Substitutions in a nanobody against a Microviridae M15 peptidase

The target is an M15 peptidase from unclassified Microviridae, or possibly one domain of it: MEFFRYSEFQCKCGCGMLPQPFVMDNLDHIRRALRVPLVIHSGARCARHNARVGGALLSQHVKGRAVDIRWPEGHQSALLGLLQRNGVRGIGIYPTFVHADWREGPSAFWVRPEGART

The starting binder is a 125-residue nanobody: QVQLVETGGGLVQTGGSLRLSCKASGRTSDILAMGWFRQAPGKERDFVAKIWFIFGIPTYADSVKGRFTISRDNASNMVYLLMNNLKPEDTAVYYCAAQSFNYINSDKEEGYQYWGQGTQVTVSS

Folding the sequences together gives this model.
Amino acid sequence: MEFFRYSEFQCKCGCGMLPQPFVMDNLDHIRRALRVPLVIHSGARCARHNARVGGALLSQHVKGRAVDIRWPEGHQSALLGLLQRNGVRGIGIYPTFVHADWREGPSAFWVRPEGART
Amino acid sequence: QVQLVETGGGLVQTGGSLRLSCKASGRTSDILAMGWFRQAPGKERDFVAKIWFIFGIPTYADSVKGRFTISRDNASNMVYLLMNNLKPEDTAVYYCAAQSFNYINSDKEEGYQYWGQGTQVTVSS
Repeated sequence: MEFFRYSEFQCKCGCGMLPQPFVMDNLDHIRRALRVPLVIHSGARCARHNARVGGALLSQHVKGRAVDIRWPEGHQSALLGLLQRNGVRGIGIYPTFVHADWREGPSAFWVRPEGART
Repeated sequence: QVQLVETGGGLVQTGGSLRLSCKASGRTSDILAMGWFRQAPGKERDFVAKIWFIFGIPTYADSVKGRFTISRDNASNMVYLLMNNLKPEDTAVYYCAAQSFNYINSDKEEGYQYWGQGTQVTVSS
């Protein structure tokens, strides 16, 4: 990876869980194209940590297919465009970050969804 | 700034159809949704439909659901409102409107920062 350390994507509980490699590779490509730093709020979540933070049982973070990205000031629309062009099919809009996931099946979009994530 | 220009209004008989178009130009990078409002004489401006630029997801007012279709051309900043089975109560000035990042998830007029000049739709009996 050119722009991120693996630790930025690891489960916050300290267990060492990482997302699937393609998630991190896509974020590296998106960061390169966007040309501004991206802050990862959340990457992988193990099942125990996901439950503790109120995440859904079938969370894409538990599957290692999701990332929460702090909004890059002044580049919000550019980030959303890059996510969609790079195969993201789940997008959740939160006040301080965007949830992005590479879910299998139908696309999903929500604004301030239910659950523990804000 | 963002400019919105509506076209496609006119006179049509009850049961007829019209397609409204709206072109967005200028600094469009902050637009996350576009939609339509309408205002009949002496009435408040009412929400009709919106489409999110993310995945092209539409939302409709109950009064038009099943009769109106909002769509977007992904290759351009064009949004369309196809209005089928028009009724006299659909007579109004139709306004194109755009919603920026900061006002996400509001269907009230205060949630839209950019407005067109309006186009008249008149449905005769």

The site includes the target's helical Gln76, Ser77, Leu80 and Gln84, loop residues such as Trp71 and Glu73, and the hydrophobic strand residues Ile91, Ile93, Phe109 and Val111. Numbering is sequential along each chain and follows no antibody scheme. All structures and outcomes here are predicted by a model, and none is measured.

What does p.Ile54Ala/p.Ile57Val do in the binder's CDR2 loop? Computed binding goes up, making this the running best, the design on which the next step builds. The starting nanobody cannot be placed reliably, whereas now its Ala54 rests against target Ile91 and Phe109, and its Val57 also meets Phe109. Smaller hydrophobic side chains may let the loop settle onto the strands, though neither substitution is tested alone.

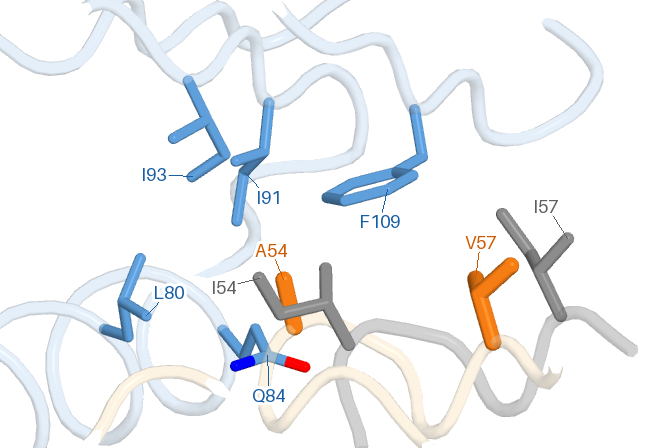
The p.Ile54Ala/p.Ile57Val substitutions, old side chains gray and new ones orange, with target Ile91 and Phe109 in blue. These views use one predicted model apiece and draw its polar contacts as dashes; only those that persist from model to model count as bonds in the text.

How does p.Ser29Gly in CDR1 fare? It is predicted to bind more tightly and is kept. Serine's hydrogen bond to the target's Gly74 backbone goes, but glycine retains the backbone bonds with target Gln76 and Ser77 and adds another to Ser77, as does binder Ile31. Glycine's flexibility plausibly helps the main chain fit against this helix.

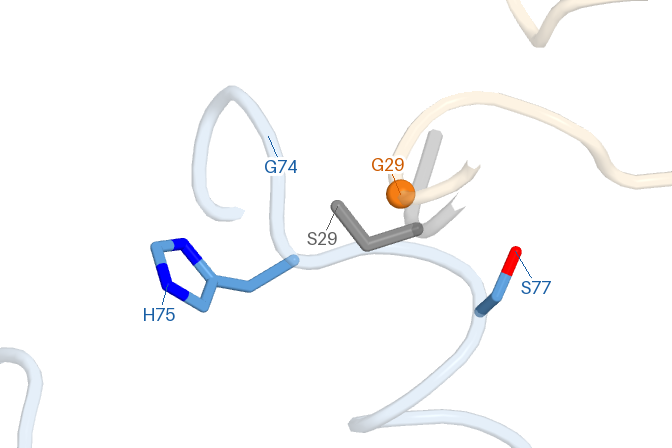
The p.Ser29Gly substitution beside target Gly74, His75 and Ser77.

What follows from p.Phe53Asp in CDR2? Computed binding falls sharply, so Phe53 stays. The ring only grazes target Ser77, Leu80 and Gln84, while aspartate hydrogen-bonds to Ser77 and touches Leu80. However, binder Gly29 and Ile31 each lose a bond to Ser77, and binder Leu32 leaves Leu80. The local gain seems to come at CDR1's expense.

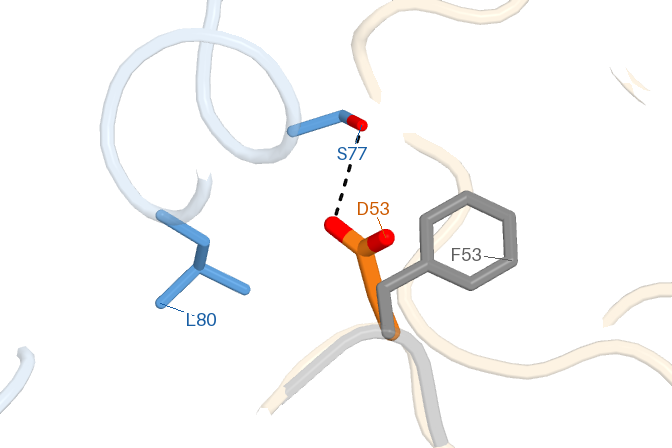
The p.Phe53Asp substitution with target Ser77 and Leu80.

Does p.Phe53Gly/p.Ala54Ser/p.Phe101Ile help or hurt? It is expected to hurt badly and is dropped. No reliable pose remains. The step removes one binder ring, puts a hydroxyl where alanine meets target Ile91 and Phe109, and replaces the CDR3 ring lying against target Trp71 and Gln76. Any of these could be responsible.

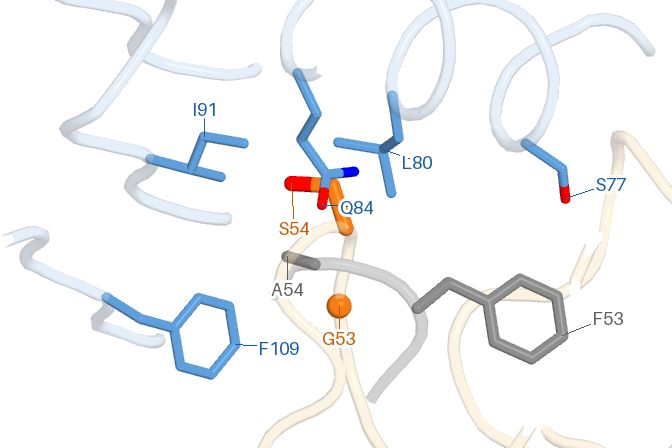
The p.Phe53Gly/p.Ala54Ser substitutions overlaid on the earlier pose, near target Leu80, Ile91 and Phe109.

What happens with p.Gly29Asp/p.Leu32Met? The variant is predicted to bind far more weakly and is set aside. Its placement becomes uncertain. Aspartate may crowd the backbone bonds to the target helix, or methionine may fit less well than leucine among target Trp71, Gln76 and Leu80.

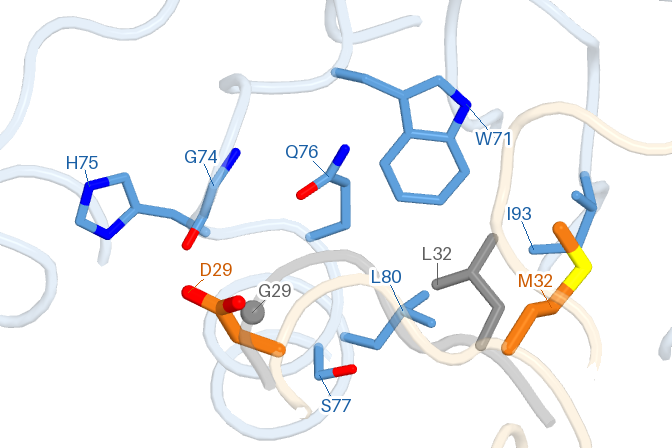
The p.Gly29Asp/p.Leu32Met substitutions with target Trp71, Gln76, Ser77 and Leu80.

What comes of adding two hydroxyls through p.Phe53Tyr/p.Phe55Tyr? They are expected to reduce affinity greatly, so both phenylalanines remain. Binder Tyr53 lies against target Ser77. Binder Tyr55 keeps most of phenylalanine's contacts, losing target Ser107 but bonding to the backbone of target Val88. Binder Ile31 also loses its bond to Ser77, yet these modest shifts hardly explain so large a drop.

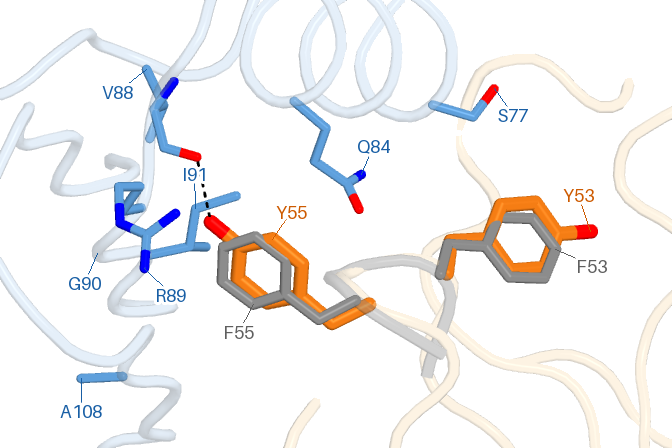
The p.Phe53Tyr/p.Phe55Tyr substitutions near target Ser77, Gln84, Val88 and Arg89.

How does p.Gly29Ser/p.Asp30Ala compare? Computed binding goes down, and the pair is discarded. Serine again bonds to the target's Gly74 backbone, and alanine meets Gly74 where aspartate brushed Gln76 and Ser77. Despite gains elsewhere, binder Leu32 loses target Leu80, and binder Phe101 loses target Trp71 and Gln76, which may outweigh the additions.

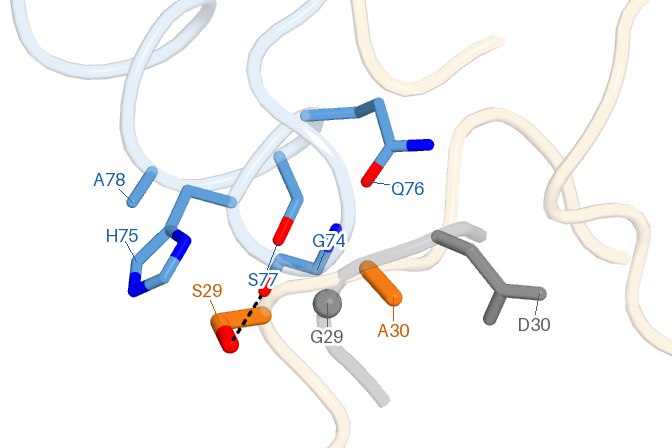
The p.Gly29Ser/p.Asp30Ala substitutions beside target Gly74, Gln76 and Ser77.

And p.Gly29Gln on its own? Predicted binding is much weaker, so glycine stays. The model no longer settles on a pose. This isolated substitution suggests that a long side chain is hard to accommodate where the binder's backbone pairs with target Gln76 and Ser77.

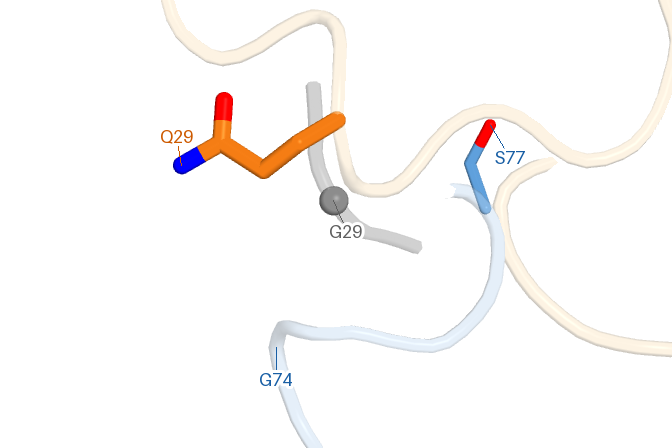
The p.Gly29Gln substitution with target Gly74 and Ser77.

Where does p.Asp30Val/p.Pro58Ala/p.Phe101Tyr lead? It is expected to enhance affinity and becomes the running best. Binder position 30 still skims the target, and 58 has no lasting contact before or after. Tyr101 merely brushes target Pro95, whereas phenylalanine lay against Trp71 and Gln76. Binder Trp52 and Phe53 gain packing on target Ile93 and Ser77 respectively, while binder Ile104 and Asn105 lose contacts. These mixed changes single out no cause.

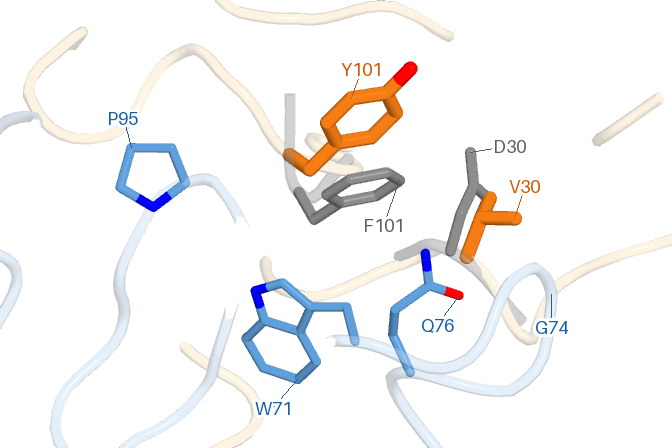
The p.Asp30Val/p.Phe101Tyr substitutions with target Trp71, Gly74, Gln76 and Pro95.

What is the effect of p.Trp52Tyr in CDR2? Computed binding rises, and tyrosine is carried forward. Tryptophan spans target Ile93, Phe109 and Val111, while tyrosine keeps only Phe109. Binder Leu32 and Ile104 now reach Ile93, and Leu32 also meets target Ser77, although binder Thr28 loses a bond there. The smaller ring may give neighboring loops room to pack.

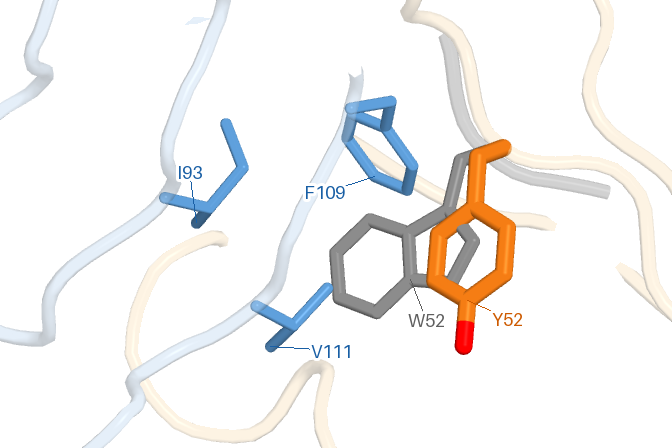
The p.Trp52Tyr substitution beside target Ile93, Phe109 and Val111.

How does the binder take p.Leu32Arg/p.Tyr52Gly/p.Ala54Leu/p.Tyr101Ser? Computed binding drops steeply, and none of the four is kept. No dependable pose emerges. In the running best, Leu32 sits among target Trp71, Leu80 and Ile93, and Tyr101 now lies against target Trp71 and Gln76 and bonds to Glu73. Adding charge at 32, removing two rings and enlarging Ala54 could each disrupt the packing.

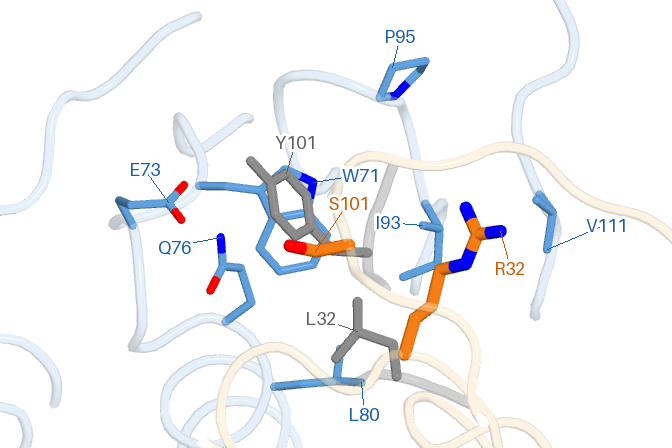
The p.Leu32Arg/p.Tyr101Ser substitutions overlaid on the earlier pose, near target Trp71, Glu73, Gln76 and Leu80.

What about p.Tyr52Gln? It is predicted to bind much more weakly, so tyrosine remains. Glutamine still touches target Phe109, but binder Leu32 loses target Ser77 and Leu80, and binder Phe53 loses a backbone bond to target Gln84. A flexible polar side chain may support the surrounding interface less well than a ring.

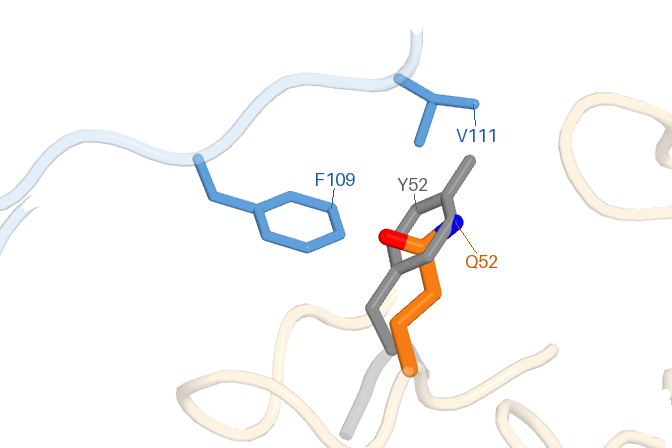
The p.Tyr52Gln substitution with target Phe109 and Val111.

What does p.Gly29Asp/p.Tyr101Trp/p.Asn102Tyr bring? A large reduction in affinity is expected, leaving the running best unchanged. The variant cannot be positioned with confidence. All three binder residues grow: 29 at the target helix, 101 beside target Trp71 and Glu73, and 102 against target Pro95. Earlier steps make losing glycine a suspect, but it is not isolated here.

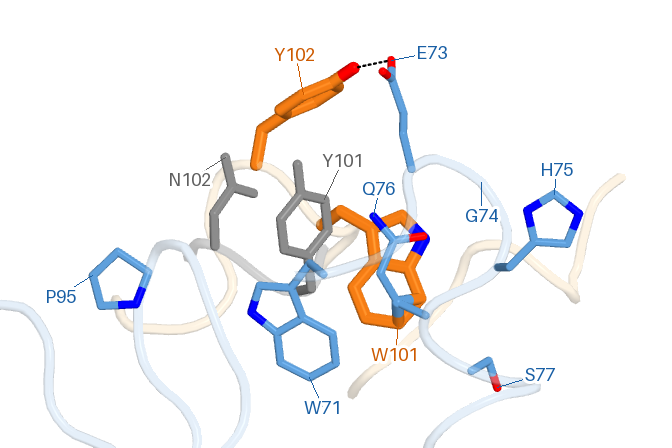
The p.Tyr101Trp/p.Asn102Tyr substitutions near target Trp71, Glu73, Gln76 and Pro95.

Which way does p.Gly29Ala/p.Phe55Tyr move computed binding? Far down, and the pair is rejected. The pose becomes unreliable although the additions are just a methyl group by target Gln76 and Ser77 and a hydroxyl on the ring beside target Gln84 and Arg89. Either spot may have little room to spare.

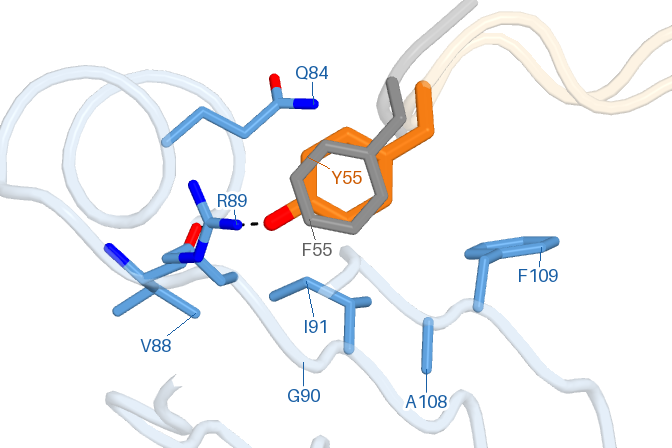
The p.Phe55Tyr substitution with target Gln84, Arg89, Ile91 and Phe109.

How does p.Tyr52Val perform? It is expected to hurt and is not adopted. Valine keeps the contact with target Phe109 and no others change, so contacts alone do not explain the decline. It costs less than glutamine, perhaps because a nonpolar side chain partly stands in for the ring.

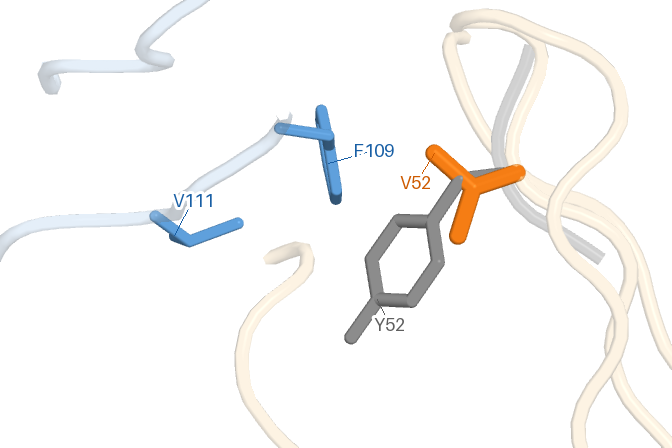
The p.Tyr52Val substitution beside target Phe109 and Val111.

What results from p.Tyr101Asp in CDR3? Computed binding goes down heavily, and Tyr101 is retained. Aspartate holds none of tyrosine's contacts with target Trp71, Gln76 and Glu73, and binder Leu32 loses target Ser77, Leu80 and Ile93. The missing ring probably matters, and a negative charge near Glu73 may add repulsion.

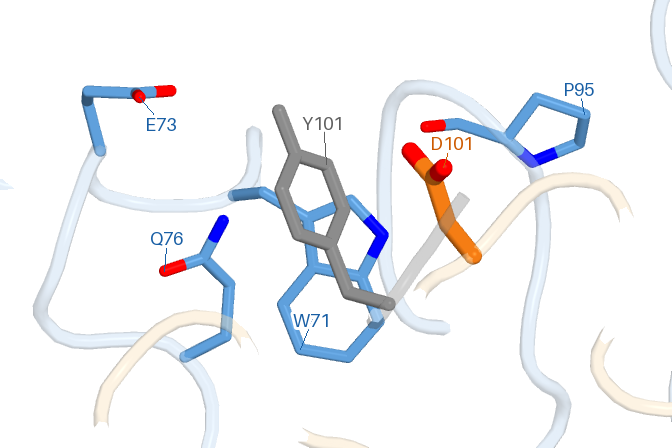
The p.Tyr101Asp substitution with target Trp71, Glu73, Gln76 and Pro95.

How does p.Val30Asn/p.Tyr103Lys/p.Asn105Gly/p.Tyr112Phe turn out? The set is expected to help and becomes the running best. Binder position 30 stays peripheral, while 103 and 112 make no persistent contact in either form. Asn105, by now back against target Val111, gives way to a glycine that only grazes it, and binder Leu32 loses target Ile93. The contacts do not account for the gain.

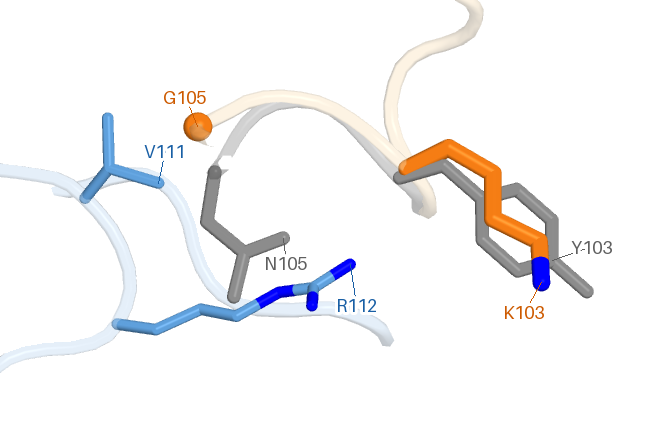
The p.Tyr103Lys/p.Asn105Gly substitutions near target Val111 and Arg112.

What does p.Gly105Ile do? The variant is predicted to bind far more weakly, so glycine is kept. Isoleucine presses against target Val111, and binder Ile31 regains its bond to target Ser77. However, binder Leu32 loses target Ser77 and Leu80, and binder Phe53 loses its bond to target Gln84. Branched bulk here may shift the other loops on the helix.

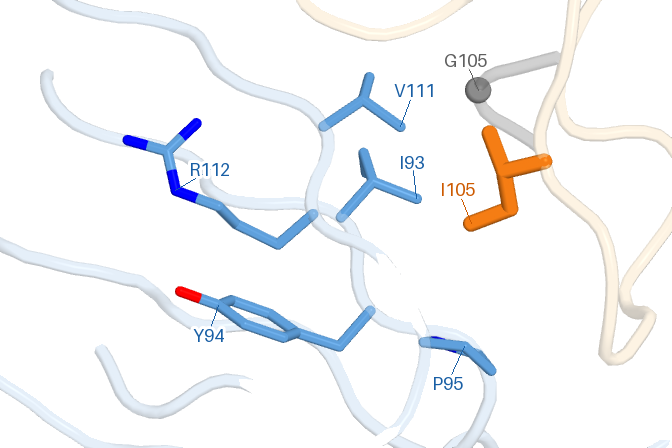
The p.Gly105Ile substitution, with the old binder overlaid on the new pose, near target Ile93, Pro95 and Val111.

The best design overall comes from the p.Val30Asn/p.Tyr103Lys/p.Asn105Gly/p.Tyr112Phe step, has a confidently modelled interface and is predicted to bind far more tightly than the start: QVQLVETGGGLVQTGGSLRLSCKASGRTGNILAMGWFRQAPGKERDFVAKIYFAFGVATYADSVKGRFTISRDNASNMVYLLMNNLKPEDTAVYYCAAQSYNKIGSDKEEGFQYWGQGTQVTVSS

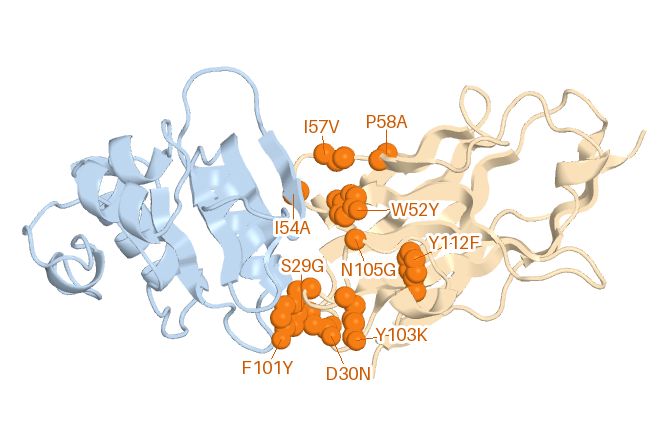
The final complex, target pale blue and binder pale orange, with side chains that differ from the start as orange spheres.

Along the target's helix and adjoining loop, the predictions favor glycine at binder position 29, bonding through its backbone to Gln76 and Ser77, and leucine at 32 against Trp71 and Leu80. They also favor tyrosine at 101, which covers target Trp71 and bonds to Glu73, and phenylalanines at 53 and 55, whose backbones bond to target Gln84. Over the target's strands, they favor hydrophobic side chains of matched size: binder Tyr52, Phe55 and the small Ala54 and Val57 surround target Phe109, while binder Ile104 meets target Ile93 and Val111. Several of these preferences rest only on combined substitutions, and Ile104 is never varied.

The predictions argue most directly against a long side chain at binder position 29, aspartate at 53 or 101, glutamine or valine at 52, and isoleucine at 105. They also warn against gaining a local contact while binder Leu32 slips off target Leu80, a loss that repeatedly accompanies weaker computed binding.